The target is a SPOR domain-containing protein from a Flavobacteriales bacterium.

Target sequence: MTLRRLVFAATCAIVAVAAQAQQPITSAFVVGEEKGGGILLSEVIAVDAELSNDAVLARFGKLPASVPTQRWQVVRHTNEADARKARAEMDAKYRASGRTVQELK

Starting minibinder sequence: QESFDLSDDTQSAYVDADKKRFYAFDGKTGEYYRYENGRFRPVELSEKEKKFFKKYASEMSPDFILNIAAALA

Structure prediction before any mutation:
Amino acid sequence: MTLRRLVFAATCAIVAVAAQAQQPITSAFVVGEEKGGGILLSEVIAVDAELSNDAVLARFGKLPASVPTQRWQVVRHTNEADARKARAEMDAKYRASGRTVQELK
Amino acid sequence: QESFDLSDDTQSAYVDADKKRFYAFDGKTGEYYRYENGRFRPVELSEKEKKFFKKYASEMSPDFILNIAAALA
């Protein structure tokens, strides 16, 4: 159930509580593994916590065909600094293990 | 085998990245697993944790689940 539905559905008596709620901005990036073992990492973006993983992935447009559907993950954090740190650590670990890492754009 | 082998009927979610909790659910065993010290081990999740997992879960190849969990740990 989206926040927008809750707001509309509660336009009368129940509404006052839902109308004041704001979802914290969730920071996320996506990681994909190509058929050959190459890694794609996106930039960190802000996402509504209500977005499904599929909706987050859709934010990046058409995903490369080189990455099978079941080889994507959305990595979520409560703030941008932690997300950027996790992304940088993941990038470094993948490169140290001999994988190529490319930016998903 | 010390690490359990996830089946092709597996979903995974990254639950609360600030606490580095990475979970999987294997539809074949009906069990939830948590990534700990290089392995997925069976775990009992609270009802709140199950609801959170289901919100963010995606079907994922088992070898990729292990791959990404190690890179996030």
């Amino acid at each position: 159930m989206t926040l927008r539905r809750l707001v509309f559905a509660a336009t009368c008596a129940i509404v006052a509580v839902a109308a004041q709620a704001q979802q914290p901005i969730t920071s996320a990036f996506v990681v994909g593994e190509e058929k050959g073992g190459g890694i794609l990492l996106s930039e960190v973006i802000a996402v509504d916590a209500e977005l499904s993983n599929d909706a987050v992935l859709a934010r990046f447009g058409k995903l490369p065909a080189s990455v099978p559907t079941q080889r994507w993950q959305v990595v979520r954090h409560t703030n941008e600094a932690d997300a950027r740190k996790a992304r940088a650590e993941m990038d470094a670990k993948y490169r140290a293990s001999g994988r190529t890492v490319q930016e998903l754009k | 085998q010390e690490s359990f082998d996830l089946s092709d009927d597996t979903q995974s979610a990254y639950v609360d990245a600030d606490k580095k909790r990475f979970y999987a659910f294997d539809g074949k065993t009906g069990e939830y697993y948590r990534y700990e010290n290089g392995r997925f081990r069976p775990v009992e999740l609270s009802e709140k944790e199950k609801k959170f997992f289901k919100k963010y879960a995606s079907e994922m190849s088992p070898d990729f689940i292990l791959n990404i969990a190690a890179a996030l740990a």

All structures and binding outcomes described here are computed, not measured.

Round 1 introduces A17I and L72K into the binder, and predicted binding is much weaker. Originally, loop residue A17 rests against target H77, and L72, in the second helix, against target V75 and M90. The variant cannot be placed reliably. Lysine probably suits that hydrophobic patch poorly, but either substitution could be responsible.

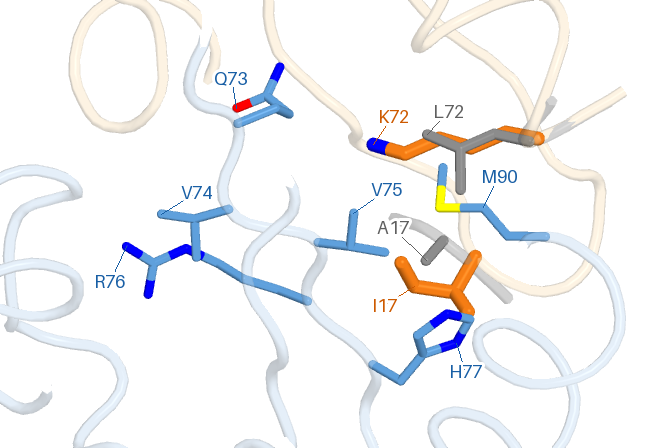
L72K and A17I overlaid on the earlier pose, with old side chains gray, new ones orange and target residues, including V75, H77 and M90, blue. The close-ups each come from a single predicted structure, whose polar contacts are dashed; the text counts only contacts that most of the models share.

Round 2 tries A13I and A73L, with a strongly negative predicted effect. In the parent sequence, A13 on the first strand grazes target Q73, and the backbone of terminal A73 hydrogen-bonds to target K93. Added bulk may be the problem, but no dependable pose emerges to show it.

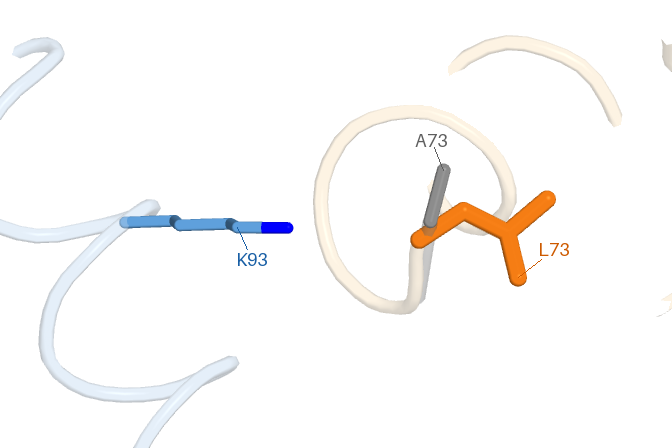
A73L overlaid on the earlier pose beside target K93.

In round 3, A57L with A71G greatly reduces predicted binding. Loop residue A57 only brushes target N53, whereas A71 sits against target M90 and Y94. Glycine removes that methyl group and may loosen the second helix, although the variant's uncertain placement leaves the cause open.

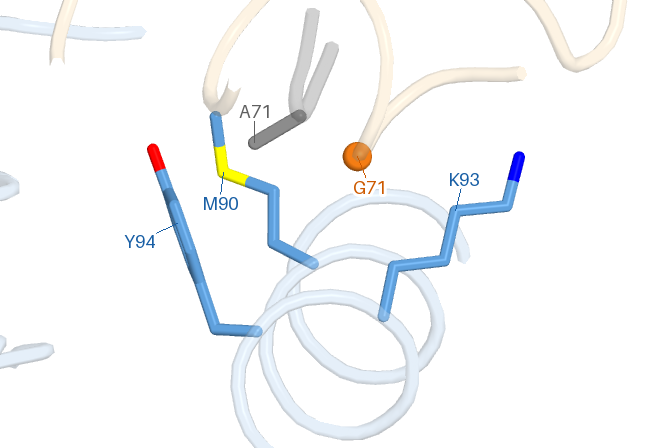
A71G with target M90, K93 and Y94.

Round 4 combines M60S and I68L, and predicted binding is improved. Loop residue M60 lies against target Q73, while serine only skims Q70 and Q73. In the second helix, leucine keeps isoleucine's contacts with target V31, Q73 and M90. Binder S58 now packs against target N53, and binder F64 against Q73, suggesting a better overall fit. Both substitutions enter the parent sequence.

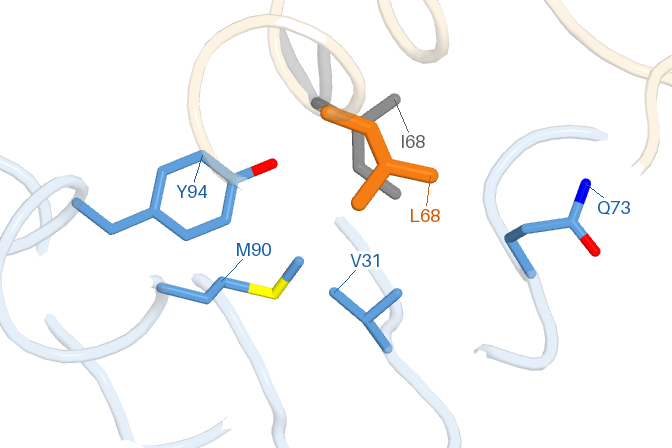
I68L among target V31, Q73, M90 and Y94.

Round 5 tests S12G and F52D, leaving predicted binding essentially unchanged. On the first strand, glycine loses serine's side-chain hydrogen bond to target Q73 but keeps the backbone one. New Q73 contacts from binder F22 and S60 may compensate. Position 52, in the first helix, has no lasting target contact either way. Neither substitution is kept.

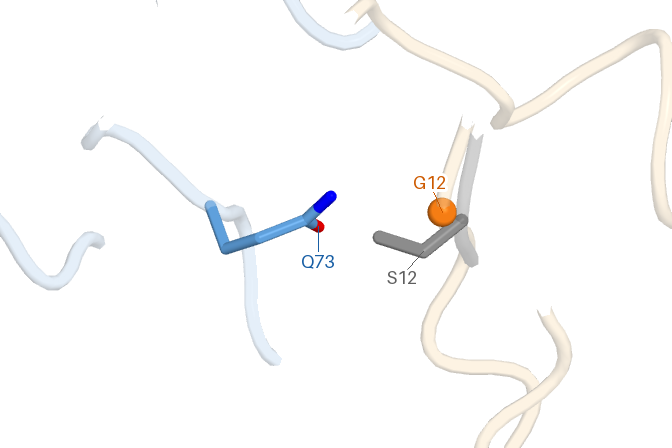
S12G beside target Q73.

The round 6 variant, with F52L and S60Y, is predicted to bind far worse. Position 52 remains out of steady contact, and tyrosine, like serine, hardly reaches target Q70 and Q73. The binder nevertheless shifts, losing the hydrogen bonds from S12 to target Q73 and the packing of S58 against target N53.

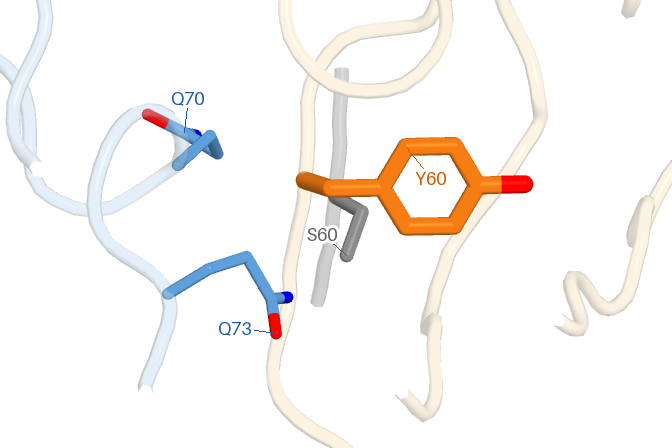
S60Y near target Q70 and Q73.

Round 7 pairs F52L with A73I, and predicted binding stays about the same. The backbone bonds from binder position 73 to target K93 and from S12 to target Q73 disappear, as does S58's packing, at little apparent cost. Since F52L is tolerated here, S60Y is the likelier cause of the previous decline. The parent sequence stands.

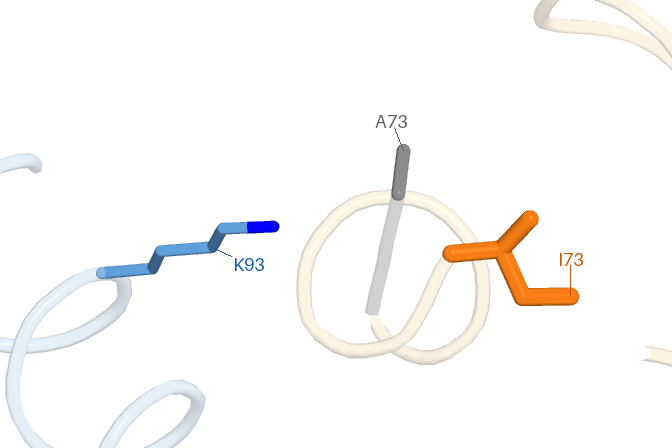
A73I beside target K93.

With L68M and A71E in round 8, predicted binding is weaker. Methionine retains target V31 and Q73, and glutamate retains Y94 while gaining K93, but both positions lose M90. Binder N67 also trades its hydrogen bond with target E33 for one with R99. Poorer hydrophobic coverage of M90 is a plausible explanation.

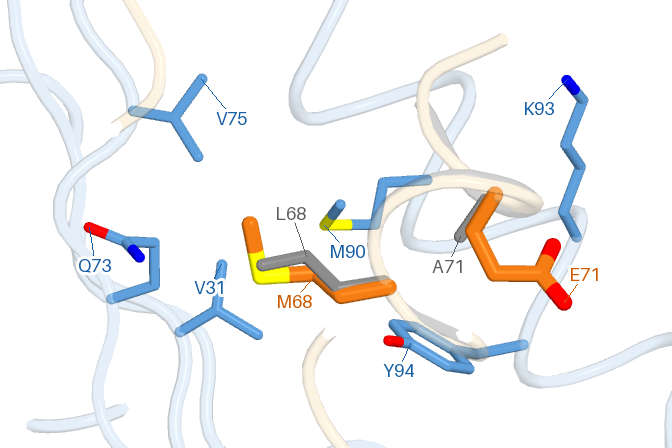
L68M and A71E with target V31, Q73, M90, K93 and Y94.

Round 9 brings A13L and D16E, and the variant is far inferior by the score. In the parent sequence, these first-strand residues lightly touch target Q73 and R76, respectively. Such marginal contacts do not explain why the variant finds no reliable pose.

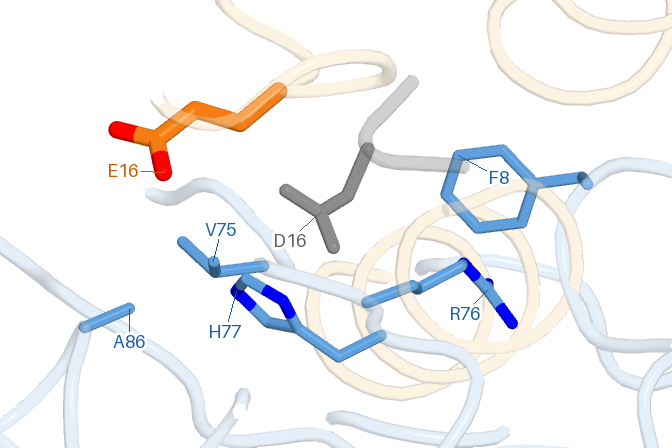
D16E overlaid on the earlier pose near target V75, R76 and H77.

In round 10, K55R and Y56L sharply reduce predicted binding. In the first helix, K55 forms a salt bridge with target E50. Y56 packs against target A49 and R76, hydrogen-bonds to the A49 backbone, and bonds through its own backbone to target N53. The variant has no convincing placement, possibly because leucine offers neither ring nor hydroxyl, though arginine may contribute.

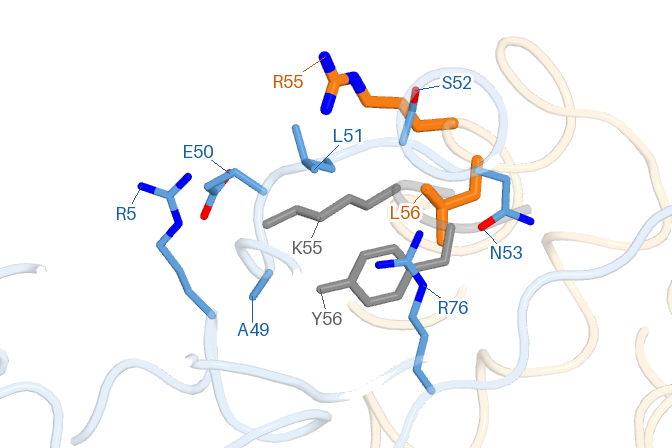
Y56L and K55R overlaid on the earlier pose near target A49, E50, N53 and R76.

Round 11 makes A13P and S61E, and the predicted effect is strongly negative. Loop position 61 keeps its backbone bond and packing with target Q70 and adds R71, while position 13 loses its faint contact with target Q73. The binder adopts a different pose, perhaps because proline, lacking an amide hydrogen, disturbs the strand.

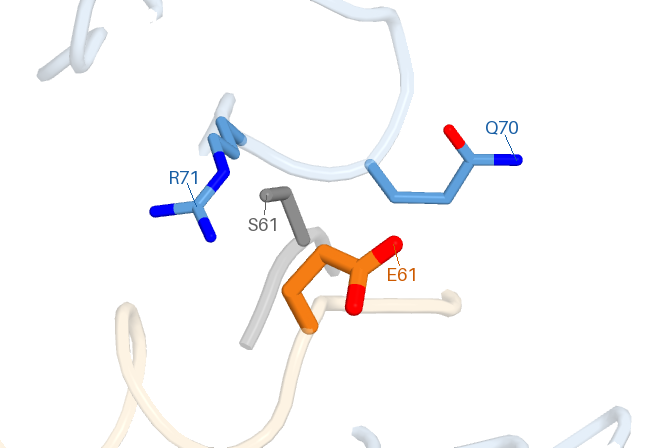
S61E beside target Q70 and R71.

For E59Q and F64E in round 12, predicted binding is much weaker. F64, in the second helix, nestles among target V31, E33, R71, W72 and Q73. Glutamate keeps only E33 and R71, forming a salt bridge with the arginine but approaching the like charge of E33. Loop position 59 exchanges packing against target Q70 for a backbone bond to Q73, and binder S12, S61 and N67 lose hydrogen bonds. The salt bridge seems a poor replacement for broad aromatic contact.

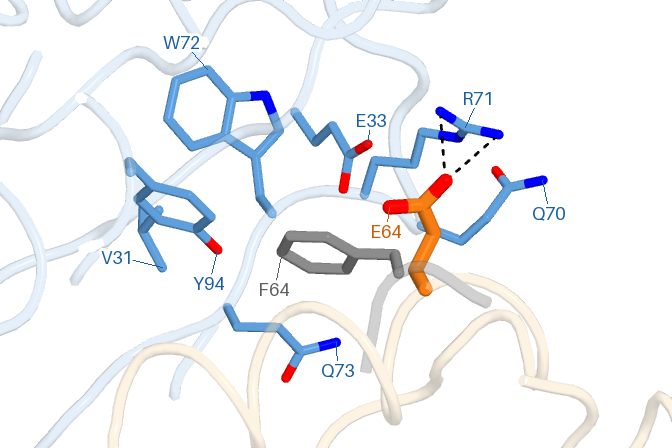
F64E among target V31, E33, R71, W72 and Q73.

Round 13 introduces F22T and Y56D, giving a design predicted to bind far worse. On the second strand, threonine loses F22's glancing contact with target Q73. Aspartate gives up tyrosine's contacts with target A49, N53 and R76 and lies near target D54, which probably repels it. The binder shifts, and despite new contacts elsewhere, its K55 salt bridge and S58 hydrogen bond break.

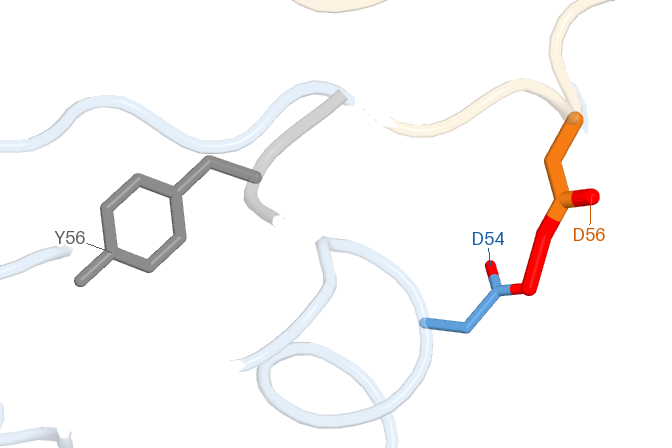
Y56D near target D54, with the old binder overlaid on the new pose.

In round 14, S61N and F64L greatly weaken predicted binding. Asparagine preserves the backbone bond to target Q70 but packs against R71 instead. Leucine reaches only target R71 and W72, and binder D63 loses its salt bridge to R71. New hydrogen bonds to target Q73 and K93 do not make up the difference. Together with round 12, this suggests that position 64 needs a large ring, although neither round isolates it.

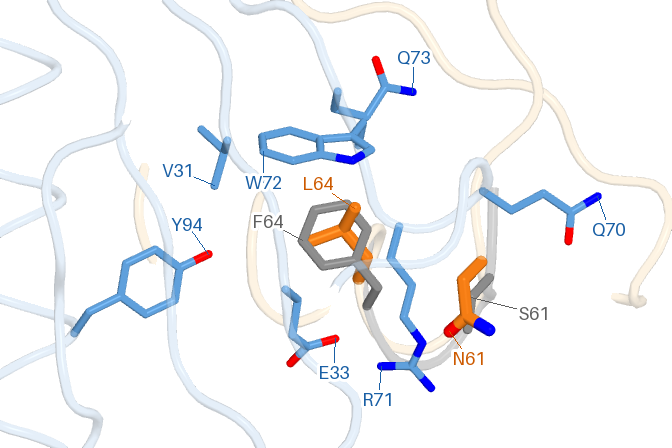
F64L and S61N with target V31, E33, Q70, R71, W72 and Q73.

Round 15 tests S12A and S60M, and the predicted effect is roughly neutral. Alanine keeps only the backbone bond to target Q73, again suggesting that the serine hydroxyl is dispensable. Methionine regains contact with Q73, while the S58 and F64 packing acquired in round 4 disappears and binder N67 settles against target Y94. These changes may offset one another, and the parent sequence is retained.

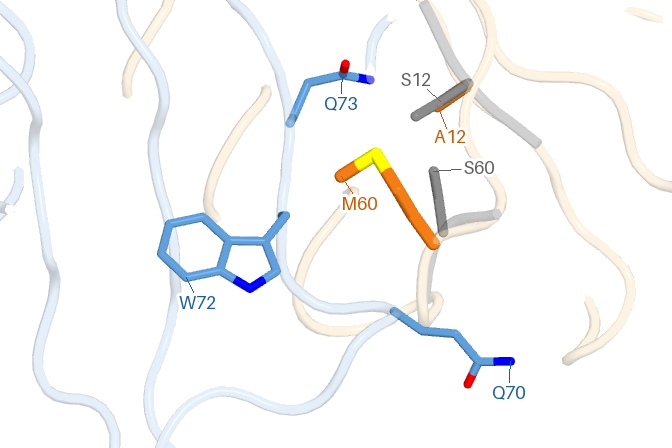
S60M and S12A near target Q70, W72 and Q73.

Round 16 introduces Y14F and K48E, and predicted binding is stronger. On the first strand, Y14 lies against target V75. Phenylalanine keeps that contact, adds Q73 and forms a backbone-to-backbone hydrogen bond with target R76, while binder D18 gains a hydrogen bond to target T78. Losing the hydroxyl may let the strand sit closer. Position 48, in the first helix, has no stable target contact before or after, but its charge reversal could still contribute. Both substitutions are kept.

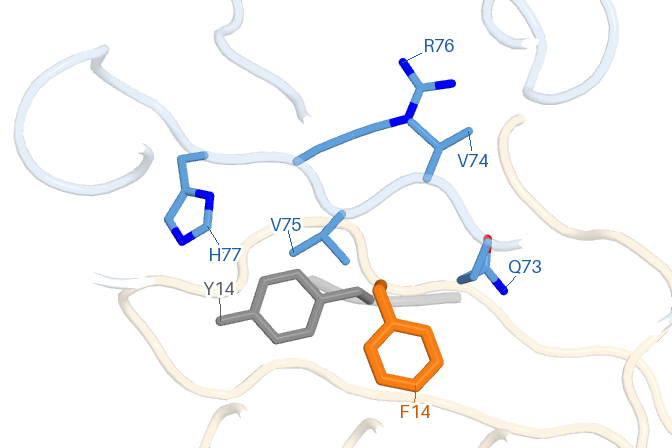
Y14F beside target Q73, V75 and R76.

The best design therefore carries Y14F, K48E, M60S and I68L, and is predicted to bind far better than the starting design.

Final sequence: QESFDLSDDTQSAFVDADKKRFYAFDGKTGEYYRYENGRFRPVELSEEEKKFFKKYASESSPDFILNLAAALA

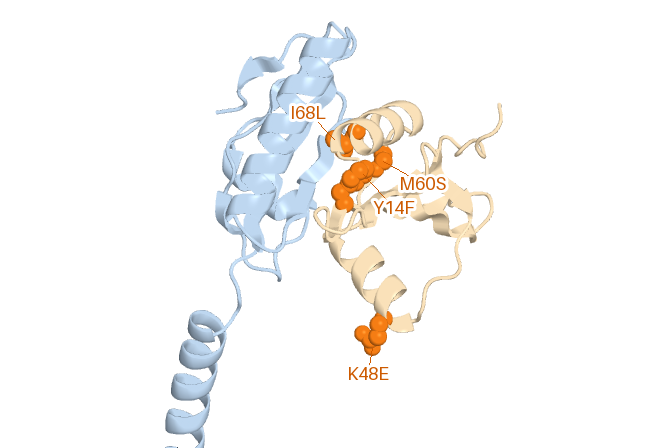
The final complex, with the target pale blue, the binder pale orange and side chains that differ from the start as orange spheres.

Against this target, the predictions favor a hydrophobic face on the binder's second helix: aromatic F64 spanning target V31, E33 and R71 to Q73, with L68, small A71 and L72 around target M90. They also favor phenylalanine at binder position 14, against target Q73 and V75, and tyrosine at 56, with its ring against target A49 and R76 and its hydroxyl available to the A49 backbone.

Polar contacts surround these anchors. Binder F14 and A17 bond to the backbone of target R76, and S61 to that of target Q70. Binder K55 and D63 form salt bridges with target E50 and R71, while S58 hydrogen-bonds to target N53 and N67 to target E33 and Y94. Binder positions 12 and 52 appear more tolerant of change.

Because the substitutions come in pairs, individual warnings remain inferences. The predictions disfavor acidic or smaller aliphatic residues at binder positions 56 and 64, charged residues facing target M90, glycine at binder position 71, tyrosine at 60, and bulky residues or proline at 13.